Q: What surface of the target does this binder cover?

A: The target is a nuclear transport factor 2 family protein from Actinomycetes. Two helices of a 92-residue minibinder lie across a patch of strand, loop and helix, where nonpolar side chains mix with threonines.

Q: Here are the starting sequences.

Target: MTQKWTGQELEDAFRLHADTVTAAAESGDWEPFVRLFLPDATYIDPMVGTMRGHEQIRPWVTTTLGTFPGSAMRYPEAWHLVDTERGRIVCELRNVLRNPGDGSSFEENNITVLDYAGNGRFRCEKDVYDSATMIKLIESWGRRCYELGSLNEDELAWFATAYPHILERPSPSLPSNSESA

Binder: KNLLILTLQFVIRQMRKAIAEPDALAEVGGLIKGQFVTVYNKNIDAVTDEDDLEEIEELVEEFEDLVPEHARKVREVAREYRRNGGPPRRRR

Computed backbone of the complex, before any changes:
Amino acid sequence: MTQKWTGQELEDAFRLHADTVTAAAESGDWEPFVRLFLPDATYIDPMVGTMRGHEQIRPWVTTTLGTFPGSAMRYPEAWHLVDTERGRIVCELRNVLRNPGDGSSFEENNITVLDYAGNGRFRCEKDVYDSATMIKLIESWGRRCYELGSLNEDELAWFATAYPHILERPSPSLPSNSESA
Amino acid sequence: KNLLILTLQFVIRQMRKAIAEPDALAEVGGLIKGQFVTVYNKNIDAVTDEDDLEEIEELVEEFEDLVPEHARKVREVAREYRRNGGPPRRRR
Repeated sequence: MTQKWTGQELEDAFRLHADTVTAAAESGDWEPFVRLFLPDATYIDPMVGTMRGHEQIRPWVTTTLGTFPGSAMRYPEAWHLVDTERGRIVCELRNVLRNPGDGSSFEENNITVLDYAGNGRFRCEKDVYDSATMIKLIESWGRRCYELGSLNEDELAWFATAYPHILERPSPSLPSNSESA
Repeated sequence: KNLLILTLQFVIRQMRKAIAEPDALAEVGGLIKGQFVTVYNKNIDAVTDEDDLEEIEELVEEFEDLVPEHARKVREVAREYRRNGGPPRRRR
């Protein structure tokens, strides 16, 4: 049952995963990330639960990572470990939202567990984080962007739909009215 | 299958799960509603197949039927969430 890979192969697999995430976040094309997974792989997310196979993983990736506010995030590594006995990688990733315009930092970390399947492919990804904390991050970041006027029209519409309360309170530090053009 | 259809079906399933669990609804309902609208708006103009468009219209109607029950609860719990500095829990 348990196949063993060298530590170096697991390190290379982690690097491939990280580079694929970085490239996808930059380009907006997440299909290469989906293809890191076996056709029958599982992906476990705290907000969504367990997704099985590309048919479930791809729509979630497209929705969550590929559209706003996920498209405003980057995922640099904080650290990782490889487990050659289990063919497994554990890492901490920083979920970093774009600079709102004032240099302030909006980031929350998650733990990701990857079960390697060989040949640059994965059998399972499990993400571990507190959903409430991630939502509060998005709200706080959105409010700061709103105060600074750095949300475009689509992003404002998204917040008006998802978390309209971040738009209800006047921002004491908002710049002058930008209606003039 | 058209990717927009698969994605909207996924989002509808997530909303149905959230509605079944009031704490989950309060926590992620806004995010799910935002995801539906954003995915629809960004992708609908690229869909040209008439059968796909008809199916998407049915999905939009299905989601709209779910949203009215959701909206009151989300707003109510979101106000409590802001007052408490976090999700509604027994200790606040």

How is each replacement judged?

A: Each step is compared with the parent, the best design so far. All structures and binding outcomes are computational estimates, and none is measured.

Q: Binder L3, in helix 1, rests against target R58. Does L3M leave binding intact?

A: Yes, predicted binding is essentially untouched, and the parent stays. M3 only grazes R58, while binder E27 gains a hydrogen bond to target S131. Close packing on R58 seems to matter little.

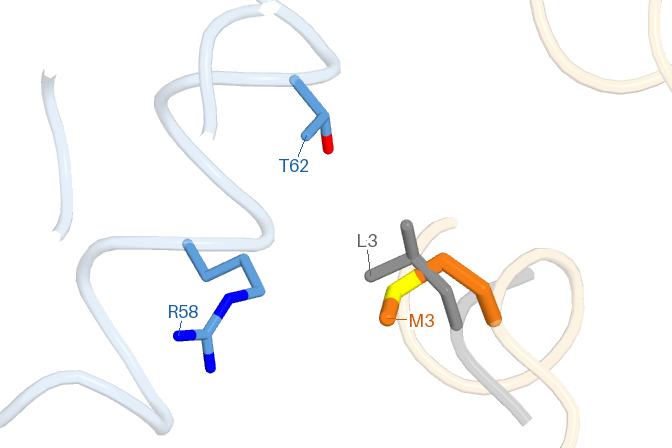
L3M beside target R58 and T62, with the old side chain gray, the new one orange and target residues blue. Throughout, dashed lines are the polar contacts of just the one model drawn; the discussion ignores those that don't recur across predictions.

Q: Binder P87 sits in a loop with no steady target contact. Does binding drop with P87L?

A: No, it is predicted to hold steady, so P87 stays. The pose shifts and L87 brushes target L156, probably too lightly to help.

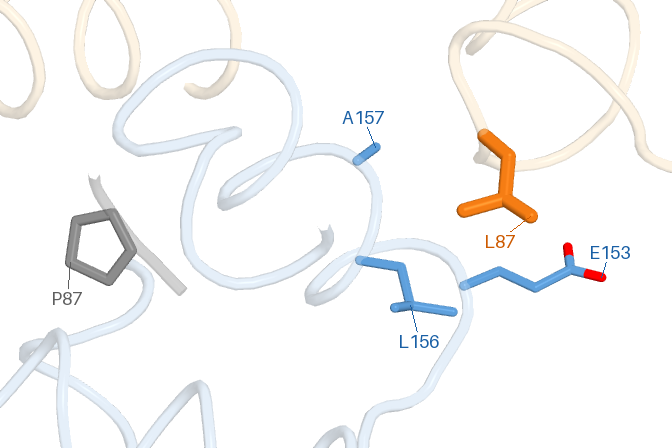
P87L near target E153, L156 and A157, with the old binder laid onto the new pose.

Q: Binder V39, in helix 2, leans on target T63. Should I expect V39Y to boost binding?

A: No, expect a decline, and the parent keeps valine. The variant cannot be placed on the target with confidence, so its contacts are unknown. The tyrosine ring may be too bulky here.

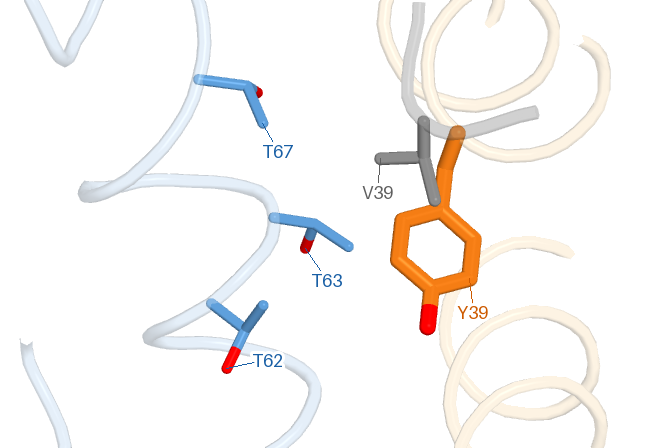
V39Y with target T62, T63 and T67.

Q: Binder L31, also in helix 2, touches target M47 and W158. Does L31Y improve binding, or is it a liability?

A: It greatly improves predicted binding and becomes the parent. Y31 nestles against target P69, I135, W158 and Y163, and its backbone hydrogen-bonds to Y163. Binder Q35 also gains hydrogen bonds to target T67, W158 and the backbone of T63. The larger ring likely fills a nonpolar hollow better than leucine and helps seat the helix.

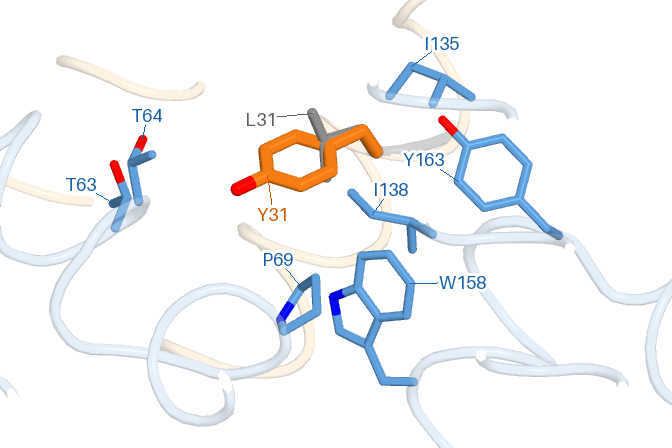
L31Y among target P69, I135, W158 and Y163.

Q: Binder Q14, in helix 1, lies against target V48. Does Q14T leave the target bound more firmly than the parent does?

A: No, far less firmly in the prediction, so it is dropped. T14 still meets V48, and binder T38 gains contact with target T67, so the contacts do not explain the loss. Threonine is shorter and branches near the backbone, which may cost both reach and helix stability.

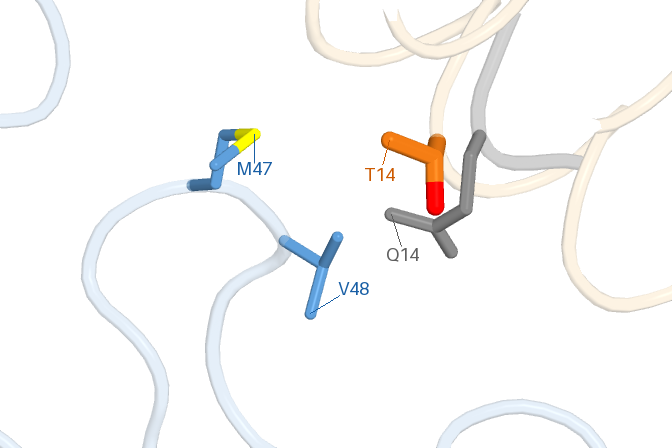
Q14T beside target M47 and V48.

Q: In this parent, binder F10 in helix 1 contacts target M51, P59 and W60. Does binding survive F10I?

A: Yes, and it is predicted to improve, so I10 is carried forward. It keeps P59 and W60 and trades M51 for Q56. Binder L3 and L6 now reach target P59, and L6 also meets E55. A smaller nonpolar side chain may let this end of the helix settle closer.

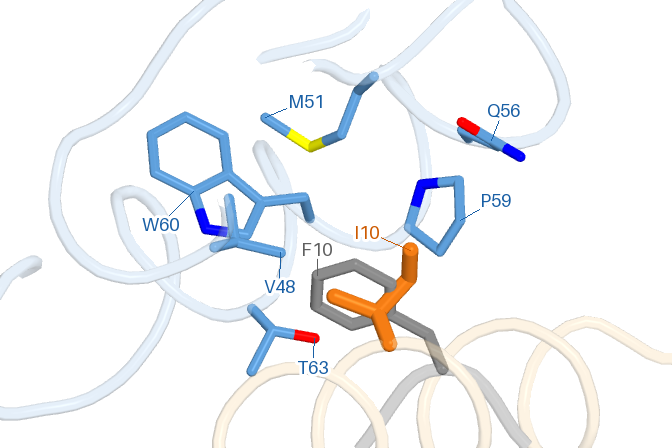
F10I with target M51, Q56, P59 and W60.

Q: Binder Q14 still rests on target V48. Does binding drop with Q14M?

A: No, modelled binding climbs, making this the parent. M14 touches both target M47 and V48. Binder I10 picks up target M51, and binder Q35 swaps its hydrogen bond to target T67 for one to the backbone of F68. A long, flexible, nonpolar side chain plausibly suits this greasy spot better than an amide.

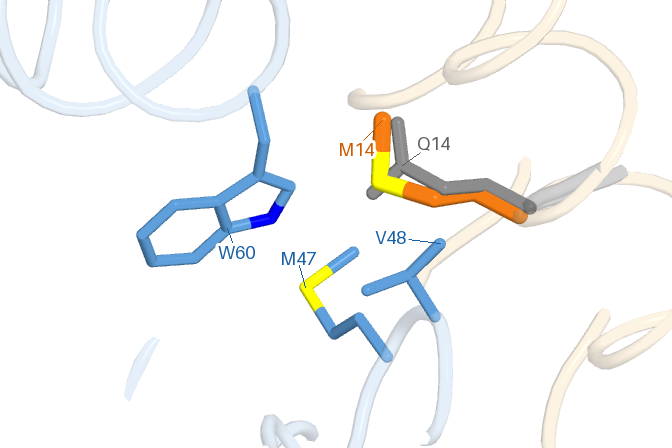
Q14M with target M47, V48 and W60.

Q: With binder M14 against target M47 and V48, should I expect a boost from M14L?

A: No, expect a steep decline, so M14 stays. L14 keeps both contacts and adds target W60, which leaves the drop unexplained.

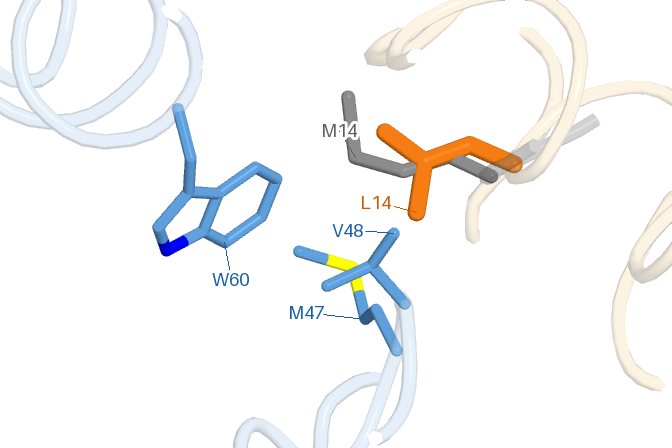
M14L beside target M47, V48 and W60.

Q: Binder G30, in helix 2, only skims target A162 and Y163. Is G30W an improvement or a liability?

A: It is a predicted liability and is not kept. W30 contacts target I135, E139, W158, A162 and Y163, and binder V28 reaches I135. However, binder E27 and Y31 lose their backbone hydrogen bonds to Y163, and Y31 stops packing against it. The added bulk appears to displace better interactions than it supplies.

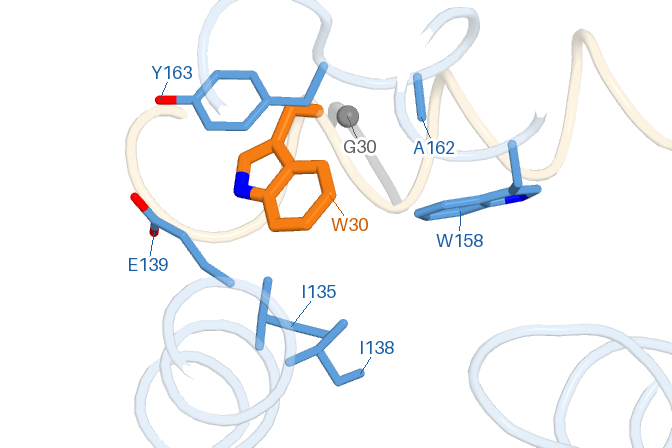
G30W among target I135, E139, W158, A162 and Y163.

Q: Does a smaller replacement for that lightly touching glycine, G30S, hold the target more firmly than the parent?

A: No, less firmly by prediction, so glycine remains. S30 presses on target Y163, while binder Y31 loses its packing there and binder Q35 loses its bond to the backbone of target F68. Both replacements suggest that a side chain here competes with Y31 for Y163.

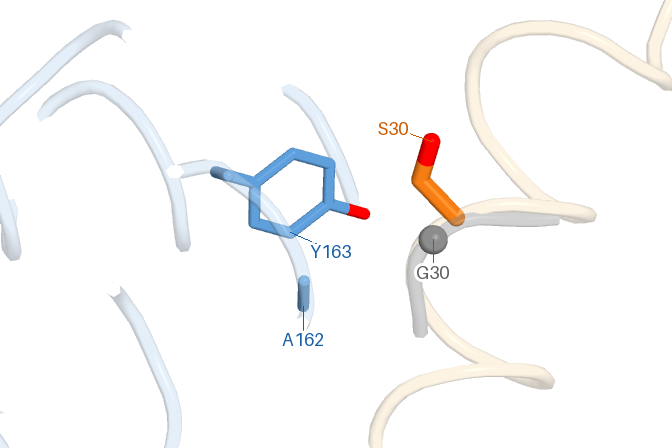
G30S beside target A162 and Y163.

Q: Binder I10 touches target M51, Q56, P59 and W60. Does I10Y leave binding intact?

A: No, it severely impairs computed binding, and I10 stays. Y10 retains all but Q56, yet binder L6 loses target E55 and P59, and binder T7 loses target T63. As with phenylalanine, a ring here probably props helix 1 away from the surface.

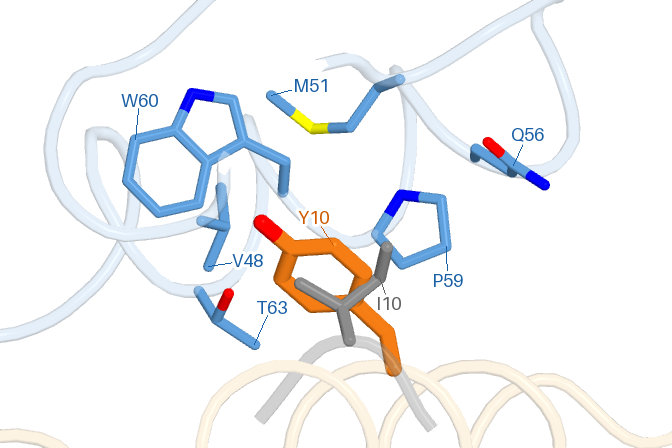
I10Y with target M51, Q56, P59, W60 and T63.

Q: Binder T7, in helix 1, sits against target T63. Does binding fall with T7Q?

A: No, it is predicted to climb, and this variant becomes the parent. Q7 lies on target P59 and hydrogen-bonds to T62, while binder V39 gains contact with T63. Binder I10 loses target M51 and Q56, and binder R13 loses its hydrogen bond to Q56. Glutamine's longer reach to a polar partner may outweigh those losses.

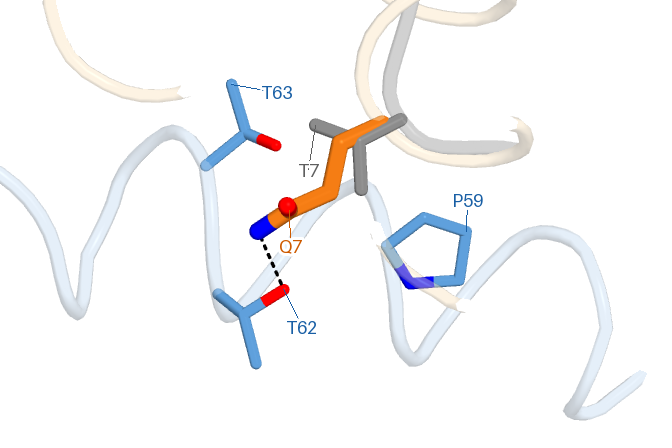
T7Q with target P59, T62 and T63.

Q: Binder K1, in a loop at the chain's start, grazes target E55. Should I expect K1I to boost binding?

A: No, expect no change, so K1 stays. I1 grazes E55 too, suggesting that the lysine's charge contributes little.

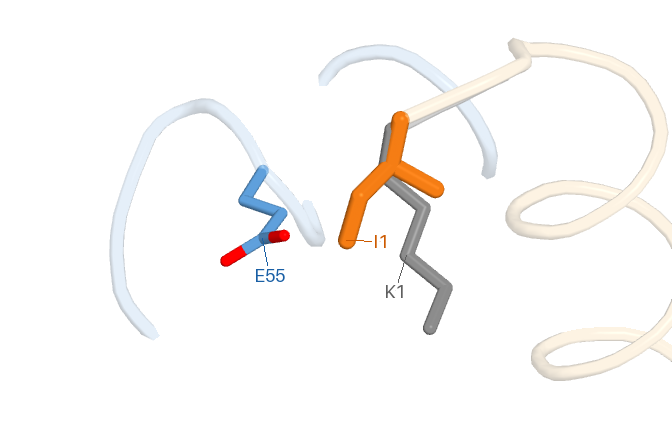
K1I near target E55.

Q: Binder R90 is a loop residue without lasting target contact. Does R90M help or hurt?

A: Neither, as it is neutral in the prediction, and the parent stands. M90 makes no stable contact either. Binder E27 comes near the like-charged target E139, apparently at little cost.

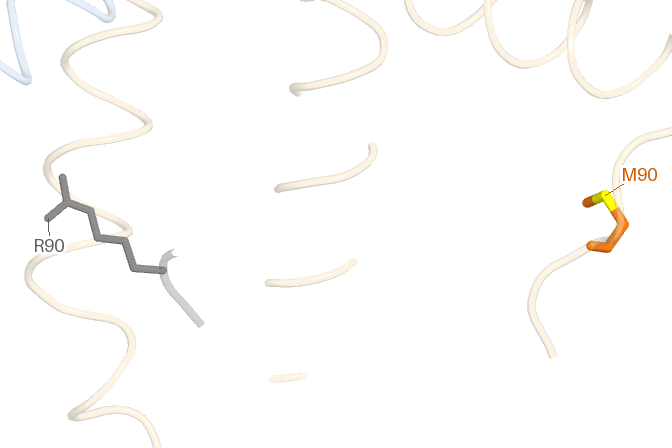
R90M with the old binder laid onto the new pose and no target residue close enough to draw.

Q: Binder M14 now touches target M47, V48 and W60. On this parent, does M14L bind the target more firmly?

A: No, about as firmly by prediction, and M14 is retained. L14 meets the same residues. Binder I10 gains target M51 and binder V28 gains target I135, while binder Y31 and I32 lose M47 and binder K17 loses its hydrogen bond to the backbone of target P46. This parent differs from that of the earlier M14L step only by T7Q, so the cost of leucine seems to depend on how the rest of helix 1 sits.

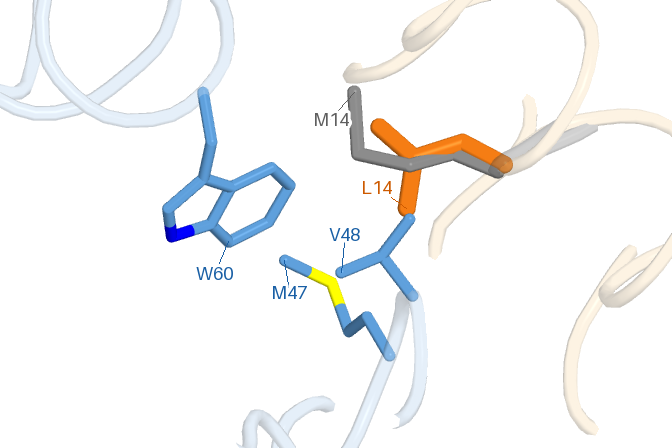
M14L with target M47, V48 and W60.

Q: Binder K73, in helix 4, has no consistent contact with the target. Does K73V leave binding intact?

A: Yes, modelled binding is essentially unchanged, and K73 stays. V73 does not engage the target either, which probably explains the tolerance.

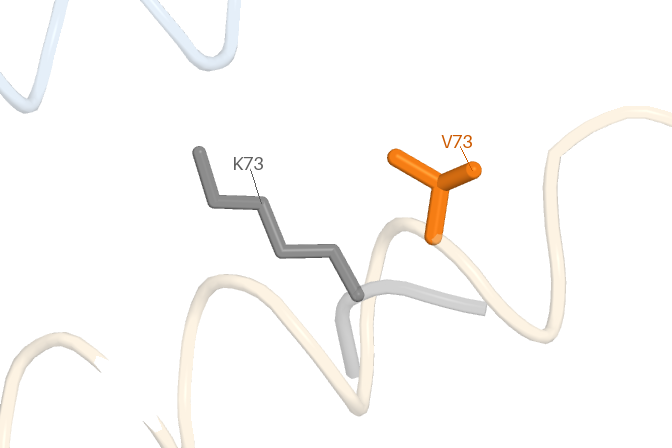
K73V with the old binder laid onto the new pose and no target residue near enough to draw.

Q: Which design ranks best overall?

A: The one carrying T7Q+F10I+Q14M+L31Y. It has a confidently modelled interface and is predicted to bind far better than the start.

Its sequence: KNLLILQLQIVIRMMRKAIAEPDALAEVGGYIKGQFVTVYNKNIDAVTDEDDLEEIEELVEEFEDLVPEHARKVREVAREYRRNGGPPRRRR

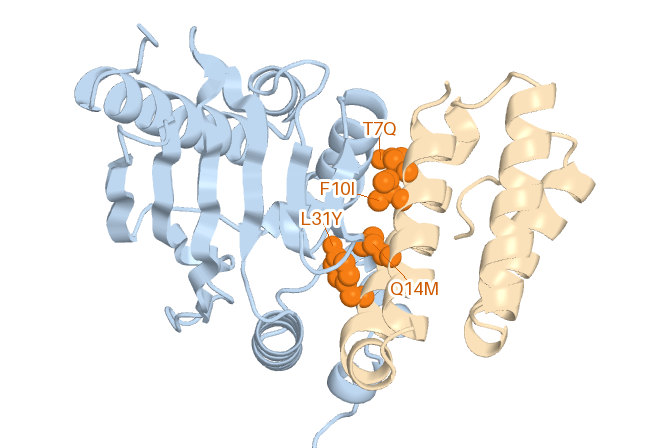
The whole final complex, with the target pale blue, the binder pale orange and side chains that differ from the start as orange spheres.

Q: What does this target want from a binder?

A: On binder helix 2, the predictions favor tyrosine at 31, set among target M47, P69, I135, W158 and Y163, with glycine at 30 leaving it room. On helix 1, they favor glutamine at 7 to hydrogen-bond to target T62, a compact nonpolar isoleucine at 10 against P59 and W60, and a flexible methionine at 14 against M47, V48 and W60. Binder R13, K17 and Q35 add hydrogen bonds to the target's backbone, though no step tests them directly.

The predictions disfavor aromatic rings at 10, tyrosine at 39, serine or tryptophan at 30, and threonine at 14, where leucine at best matches methionine. Replacements at the fringe or away from the interface change little. Extra contacts at one position appear to help most when its neighbors keep their key interactions.